Interviewer: The target is an NlpC/P60 domain-containing protein from Mycobacteriaceae.

Target sequence: MAPEAPGGGGGGAATAVQAALTQVGTPYVWGGAAPGGFDCSGLVMWAFHQAGINLPHSSQAQANGGQPVALSDLQPGDVLTFYSDASHSGIYVGDGMMIHSSTYGQPVRVVPMTSSGPIHNARRY

Starting binder: MSEARRERLLEELVRYFHLMSQYLIEQGLMSPEVSEAGNRFIQSVLDAHDREDLRAILALIDAFDRQFPQLHPRLERMRRVVEEAMQ

Predicted structure:
């Protein structure tokens, strides 16, 4: 029997990714955290909540929780944060791509992880 | 201004939009009404940025600062970023 992963494992990550993907096309709403409108950390928080994992509605706090992940070791469901102050966040979905809600006028969409500025870090929840 | 400078300014503005919403949420001050005011502010700033009207951006920052004094430190930094782009 394979050892269980500490802290919740990959089933939660797969659920979070799938939940986020159902929201492609949803508008950006400043302060939003529910279907109908998300900001960046609101989408991440909402997606993980569908997997039973409670993240704060803060990209800066999302950059400090869970387990650190080297960028060479990214797996779908890892949370990416951006800029030196971790002011933006998204969810890695594989193949160098992430899903995020970036700003007003830009719907939730899957984009290259390199398209949002310098990566701050990656965290696994 | 150059395309590169304009893009850097846009990235900075968007970062401050994120930081401000996260602060208000942390303080328990986000509501549908505050969210709507923030969305109007962001839309106006992005429209002014598209026109390269940096004086309009400064005026919008000042108005938002009066409306949400709790955001003053973040809006002051945002203002300075815009002022640097004007030089």
């Amino acid at each position: 029997m394979a050892p269980e992963a500490p802290g919740g494992g990959g089933g939660g990550a797969a659920t979070a990714v799938q939940a986020a993907l159902t929201q492609v096309g949803t508008p950006y709403v400043w302060g939003g955290a529910a279907p109908g409108g998300f900001d960046c950390s609101g989408l991440v928080m909402w997606a993980f909540h569908q997997a039973g994992i409670n993240l704060p509605h803060s990209s800066q706090a999302q950059a400090n929780g869970g387990q650190p992940v080297a960028l060479s070791d990214l797996q779908p469901g890892d949370v990416l944060t951006f800029y030196s102050d971790a002011s933006h966040s998204g969810i890695y979905v594989g193949d160098g791509m992430m899903i995020h809600s970036s700003t007003y006028g830009q719907p939730v969409r899957v984009v290259p992880m390199t398209s949002s500025g310098p990566i701050h870090n990656a965290r696994r929840y | 201004m150059s395309e590169a400078r304009r893009e850097r300014l846009l990235e900075e503005l968007v970062r401050y939009f994120h930081l401000m919403s996260q602060y208000l949420i942390e303080q328990g001050l986000m509501s549908p009404e505050v969210s709507e005011a923030g969305n109007r502010f962001i839309q106006s700033v992005l429209d002014a940025h598209d026109r390269e009207d940096l004086r309009a951006i400064l005026a919008l920052i000042d108005a938002f600062d009066r409306q949400f004094p709790q955001l003053h430190p973040r809006l002051e930094r945002m203002r300075r970023v815009v002022e640097e782009a004007m030089q």

Designer: All structures and binding outcomes here are computed predictions, and none has been measured.

Interviewer: What does H18N do in the binder's first helix?

Designer: The modelled interaction gets stronger. His18 lies against the target's Tyr28, Cys40, Ser87 and His88. Asn18 gives up that packing but keeps the hydrogen bond to Tyr28 and adds one to Ser87's backbone, so a smaller polar group may fit better. It becomes the running best.

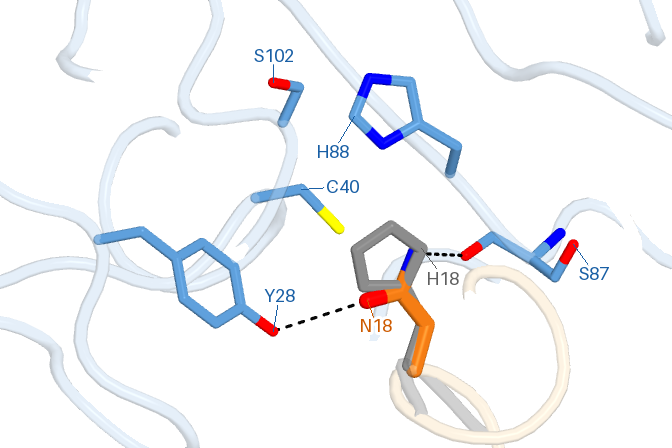
H18N, old side chain gray and new orange, with target Tyr28, Cys40, Ser87, His88 and Ser102 in blue. Only one of the repeated predictions is pictured each time, with dashes for its possible hydrogen bonds; the discussion ignores those that don't recur across predictions.

Interviewer: And Q22D, a turn further along?

Designer: That is expected to be a weaker binder, so Gln22 stays. Asp22 gains a hydrogen bond to target Ser41 but loses packing and a hydrogen bond at Ser59. Burying a charge among these serines may be costly.

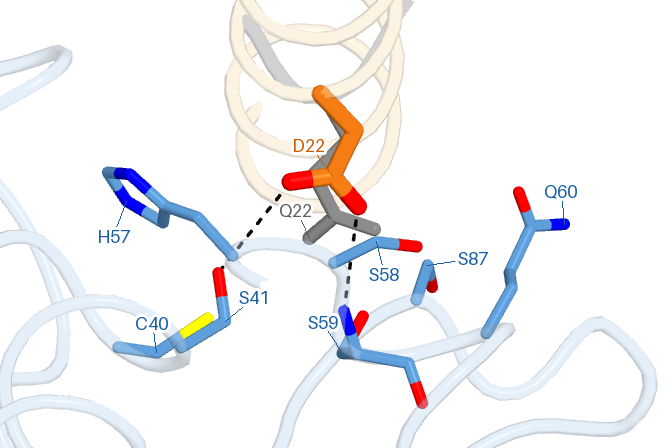
Q22D with target Ser41, Ser58 and Ser59.

Interviewer: How about M30H in the loop, with Q43Y in the second helix?

Designer: The modelled interaction gets much weaker, and both are dropped. Unlike methionine, His30 misses the target's Trp30. Tyr43 still touches target Tyr104 but lacks glutamine's hydrogen bond to it. Either loss could matter.

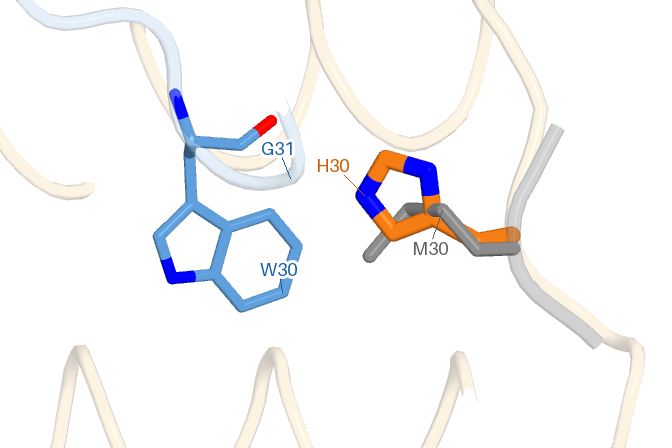
M30H with target Trp30 and Gly31.

Interviewer: What about F17Y with Q22H?

Designer: This variant is expected to be a far weaker binder and is discarded. Tyr17 adds packing against target Tyr28 and Trp30, but His22 loses the hydrogen bonds to target Ser59, and the binder's Asn39 and Ile42 leave Trp30. The new rings may disturb the surrounding fit.

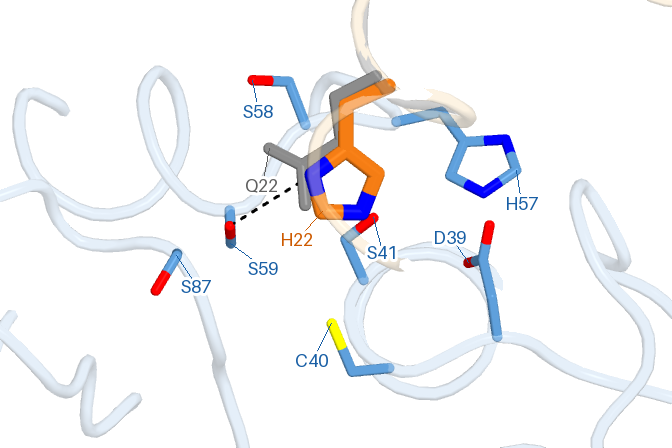
Q22H with target Ser41, Ser58 and Ser59.

Interviewer: And F17Q with S35P?

Designer: The modelled interaction gets much weaker, so neither is kept. Gln17 gains a hydrogen bond to target Thr103, while Pro35 loses serine's bond to the backbone of target Trp30. Proline may also distort the second helix, whose Ile42 leaves target Tyr104.

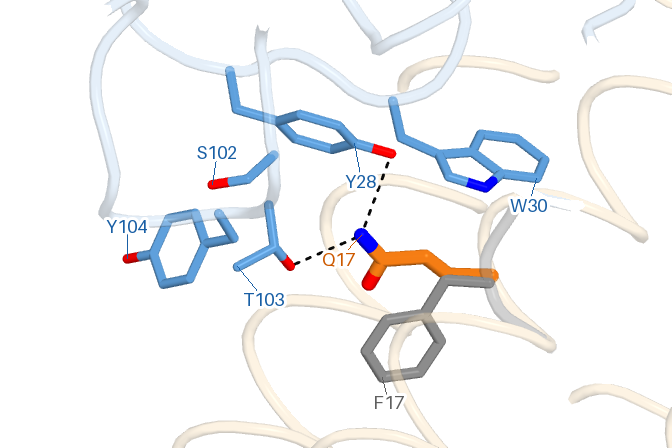
F17Q with target Trp30 and Thr103.

Interviewer: What happens with F17M and N39M?

Designer: The modelled interaction gets stronger, and both enter the running best. Met17 keeps its backbone hydrogen bond to target Trp30 and now also rests against that residue. Met39 gives up asparagine's hydrogen bond but extends its packing from target Val29 and Trp30 to Tyr28 and Tyr104. Flexible, nonpolar chains plausibly suit this aromatic patch, though their shares can't be separated.

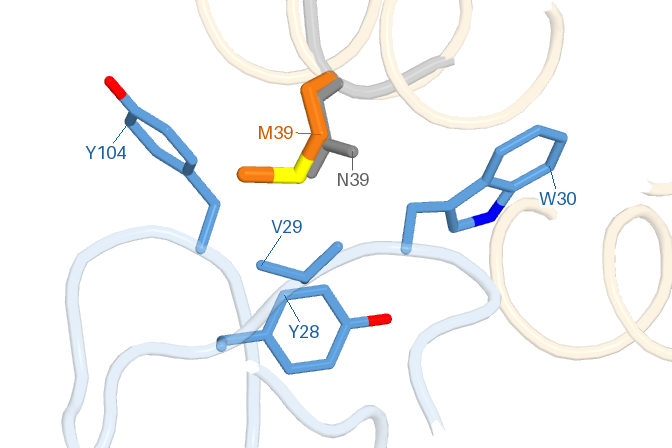
N39M with target Tyr28, Val29, Trp30 and Tyr104.

Interviewer: And V14I with S21G?

Designer: Together they are expected to make a stronger binder, and both carry forward. Ile14 covers target Thr103 as valine does, while Gly21 largely gives up serine's contact with target Trp30. The binder's Gln22 switches a hydrogen bond from target Ser58 to Ser41. The contacts don't clearly explain the gain.

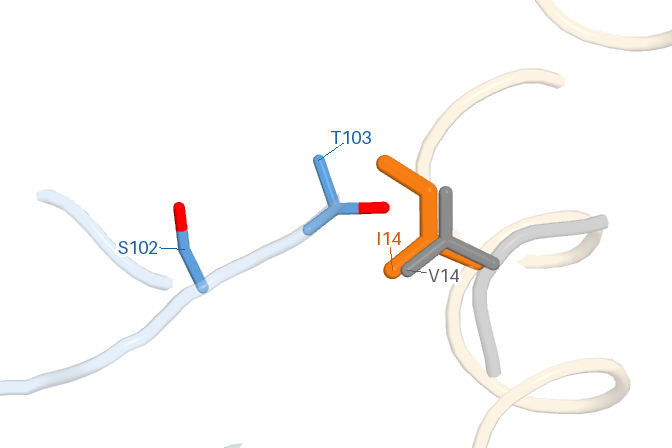
V14I with target Ser102 and Thr103.

Interviewer: What does G21W do?

Designer: The modelled interaction gets far weaker, and Gly21 stays. Glycine only grazes target Trp30, and with tryptophan there is no reliable placement of the binder. There is probably no room for so large a ring.

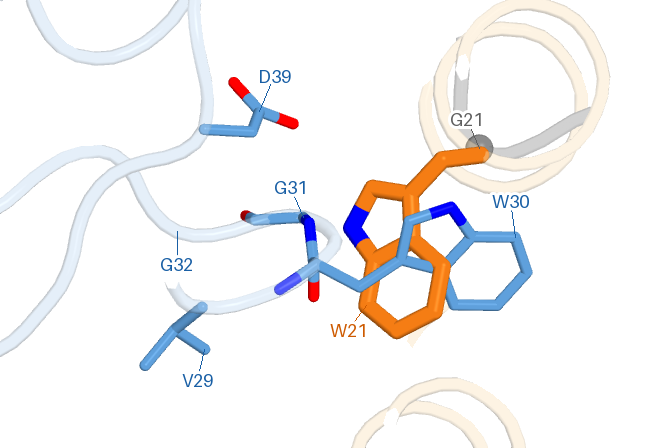
G21W laid onto the earlier design's pose, with target Val29, Trp30 and Gly31.

Interviewer: How do R15Y and N18M fare?

Designer: A much weaker binder is expected, so both are set aside. Tyr15 replaces arginine's salt bridge to target Asp85 with a hydrogen bond and leaves Tyr83. Met18 touches target His88 but cannot keep asparagine's bond to Tyr28. Losing either polar pairing could be responsible.

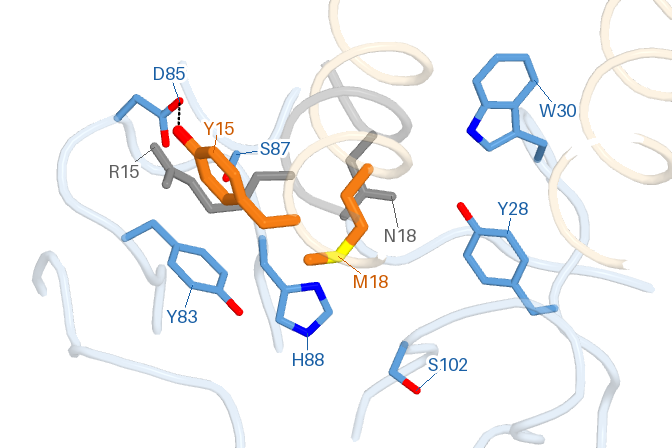
N18M and R15Y with target Tyr28, Tyr83, Asp85 and His88.

Interviewer: And E11L with L46E?

Designer: The modelled interaction gets weaker, and the running best stands. Leu11 loses glutamate's contact with target Tyr83. Glu46 still meets target Tyr104, but a charged group probably suits that ring less well than leucine.

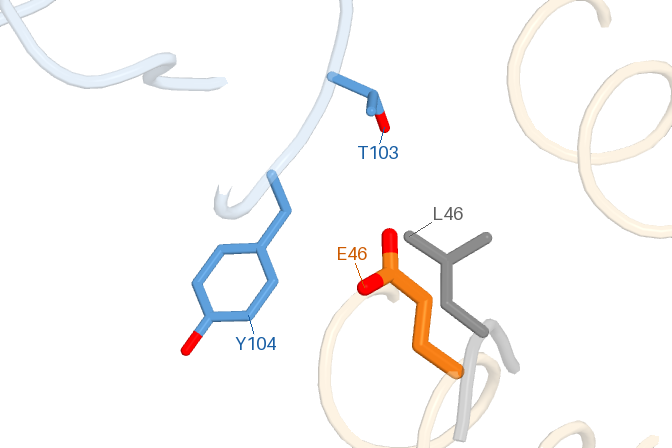
L46E with target Thr103 and Tyr104.

Interviewer: What about Q22N?

Designer: The modelled interaction is about the same, and Gln22 is retained. The shorter amide still hydrogen-bonds to target Ser59 and trades Ser41 for Gln60, while the binder's Asn18 loses its bond to target Tyr28. Either neutral amide seems workable here.

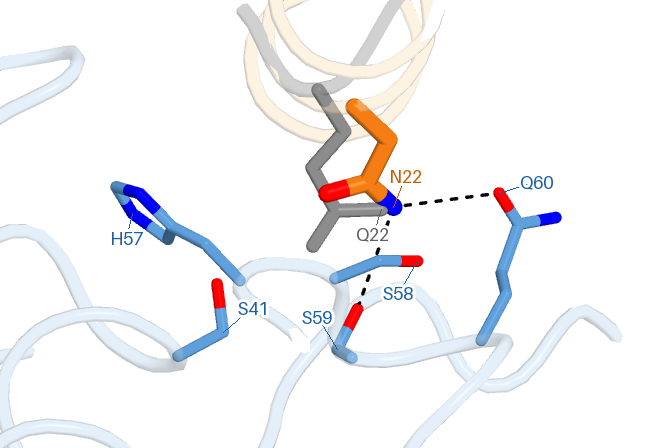
Q22N with target Ser41, Ser59 and Gln60.

Interviewer: And R15E with M30I?

Designer: That pair is expected to be a far weaker binder and is not adopted. Glu15 puts a negative charge beside target Asp85, likely turning attraction into repulsion. Ile30 keeps target Gly31 but loses methionine's contact with Trp30, which may add to the cost.

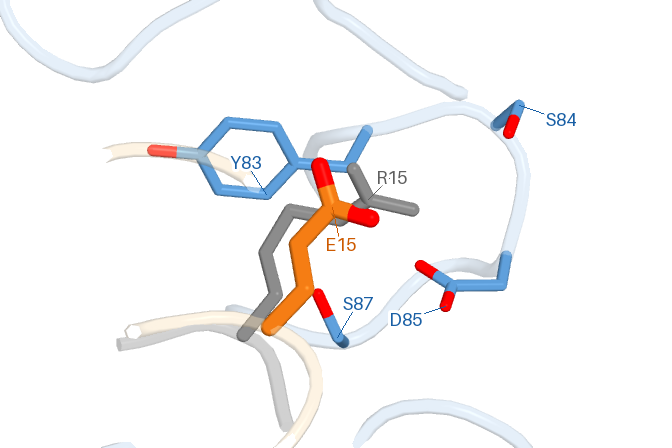
R15E with target Tyr83, Asp85 and Ser87.

Interviewer: What if Q22N comes with Q43F?

Designer: The modelled interaction is essentially unchanged, as is the running best. Asn22 again bonds to target Ser59 and Gln60. Phe43 lies against target Tyr104 without glutamine's hydrogen bond. Since Q22N alone is also neutral, that bond looks dispensable.

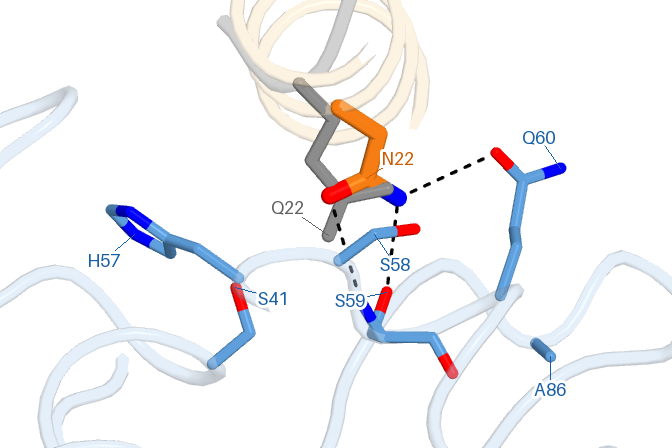
Q22N with target Ser58, Ser59 and Gln60.

Interviewer: How about R15D with S35A?

Designer: The modelled interaction gets much weaker, and neither stays. The binder adopts a different pose. Asp15 has no lasting target contact, and Ala35 touches target Tyr104 in place of serine's bond to the Trp30 backbone. Losing that bond and the Asp85 salt bridge may unseat the binder.

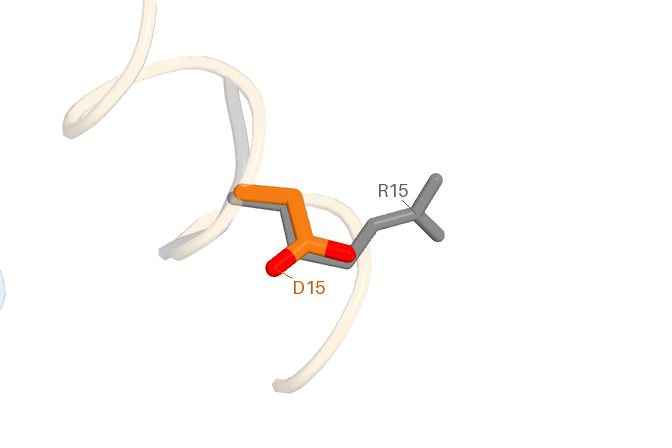
R15D, with the old binder laid onto the new pose and no target residue close enough to draw.

Interviewer: And I25V, with E76Q in the fourth helix?

Designer: This is expected to be a stronger binder and becomes the running best. Val25 keeps isoleucine's contact with target His57 and adds Gly31. The binder's Asn18 gains a hydrogen bond to the backbone of target Ser102, and its Glu26 gains one to Ser58. The smaller side chain may let the helix settle. Position 76 has no persistent target contact either way, but its contribution can't be excluded.

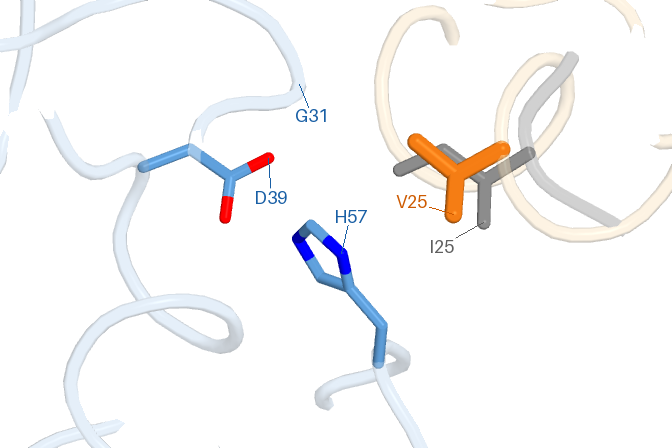
I25V with target Gly31, Asp39 and His57.

Interviewer: What do R15L and M30S do?

Designer: The modelled interaction gets weaker, so both are dropped. Leu15 keeps the packing against target Tyr83 and Ser87 but loses the Asp85 salt bridge and a hydrogen bond to Ser87. Ser30 loses target Trp30 and only brushes Gly31, probably because it is too short.

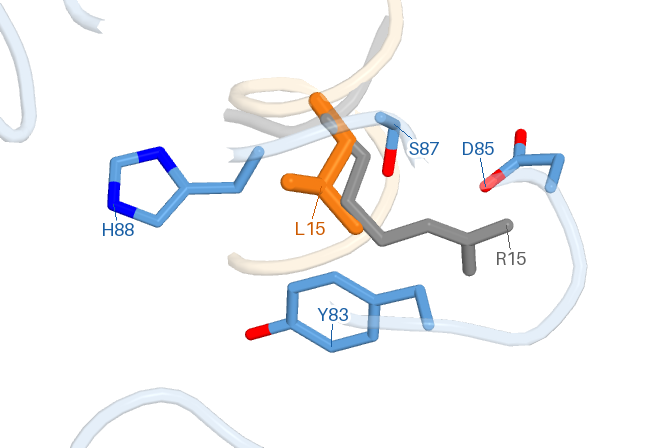
R15L with target Tyr83, Asp85 and Ser87.

Interviewer: Which design is best overall?

Designer: The one carrying V14I, F17M, H18N, S21G, I25V, N39M and E76Q. It is expected to be a far stronger binder than the start, and its interface is confidently predicted.

Final binder: MSEARRERLLEELIRYMNLMGQYLVEQGLMSPEVSEAGMRFIQSVLDAHDREDLRAILALIDAFDRQFPQLHPRLQRMRRVVEEAMQ

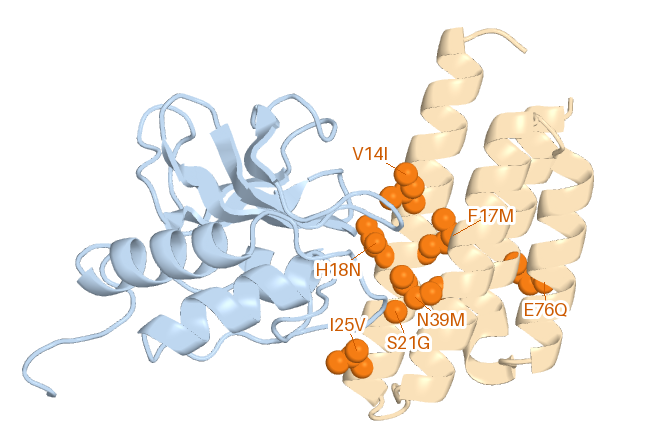
The final complex, target pale blue and binder pale orange, with side chains that differ from the start as orange spheres.

Interviewer: So what does this target want from a binder?

Designer: The predictions favor nonpolar cover for the target's Trp30 and Tyr104, supplied by the binder's Leu24, Met30, Met39, Ile42, Leu46 and Phe64. Binder Met17 and Ser35 add hydrogen bonds at Trp30, and Ile14 covers target Thr103.

On the polar side, they favor binder Arg15 opposite target Asp85, a small amide at binder position 18 near target Tyr28, and a neutral amide at 22 beside target Ser59. The best design also has small side chains at 21 and 25.

They disfavor a bulky ring at binder position 21 and aspartate at 22. Every variant that replaces Arg15, Met30 or Ser35, or puts a charge at 46, also has a weaker modelled interaction. Those edits all come in pairs, so they are best avoided, though the cost of each remains an inference.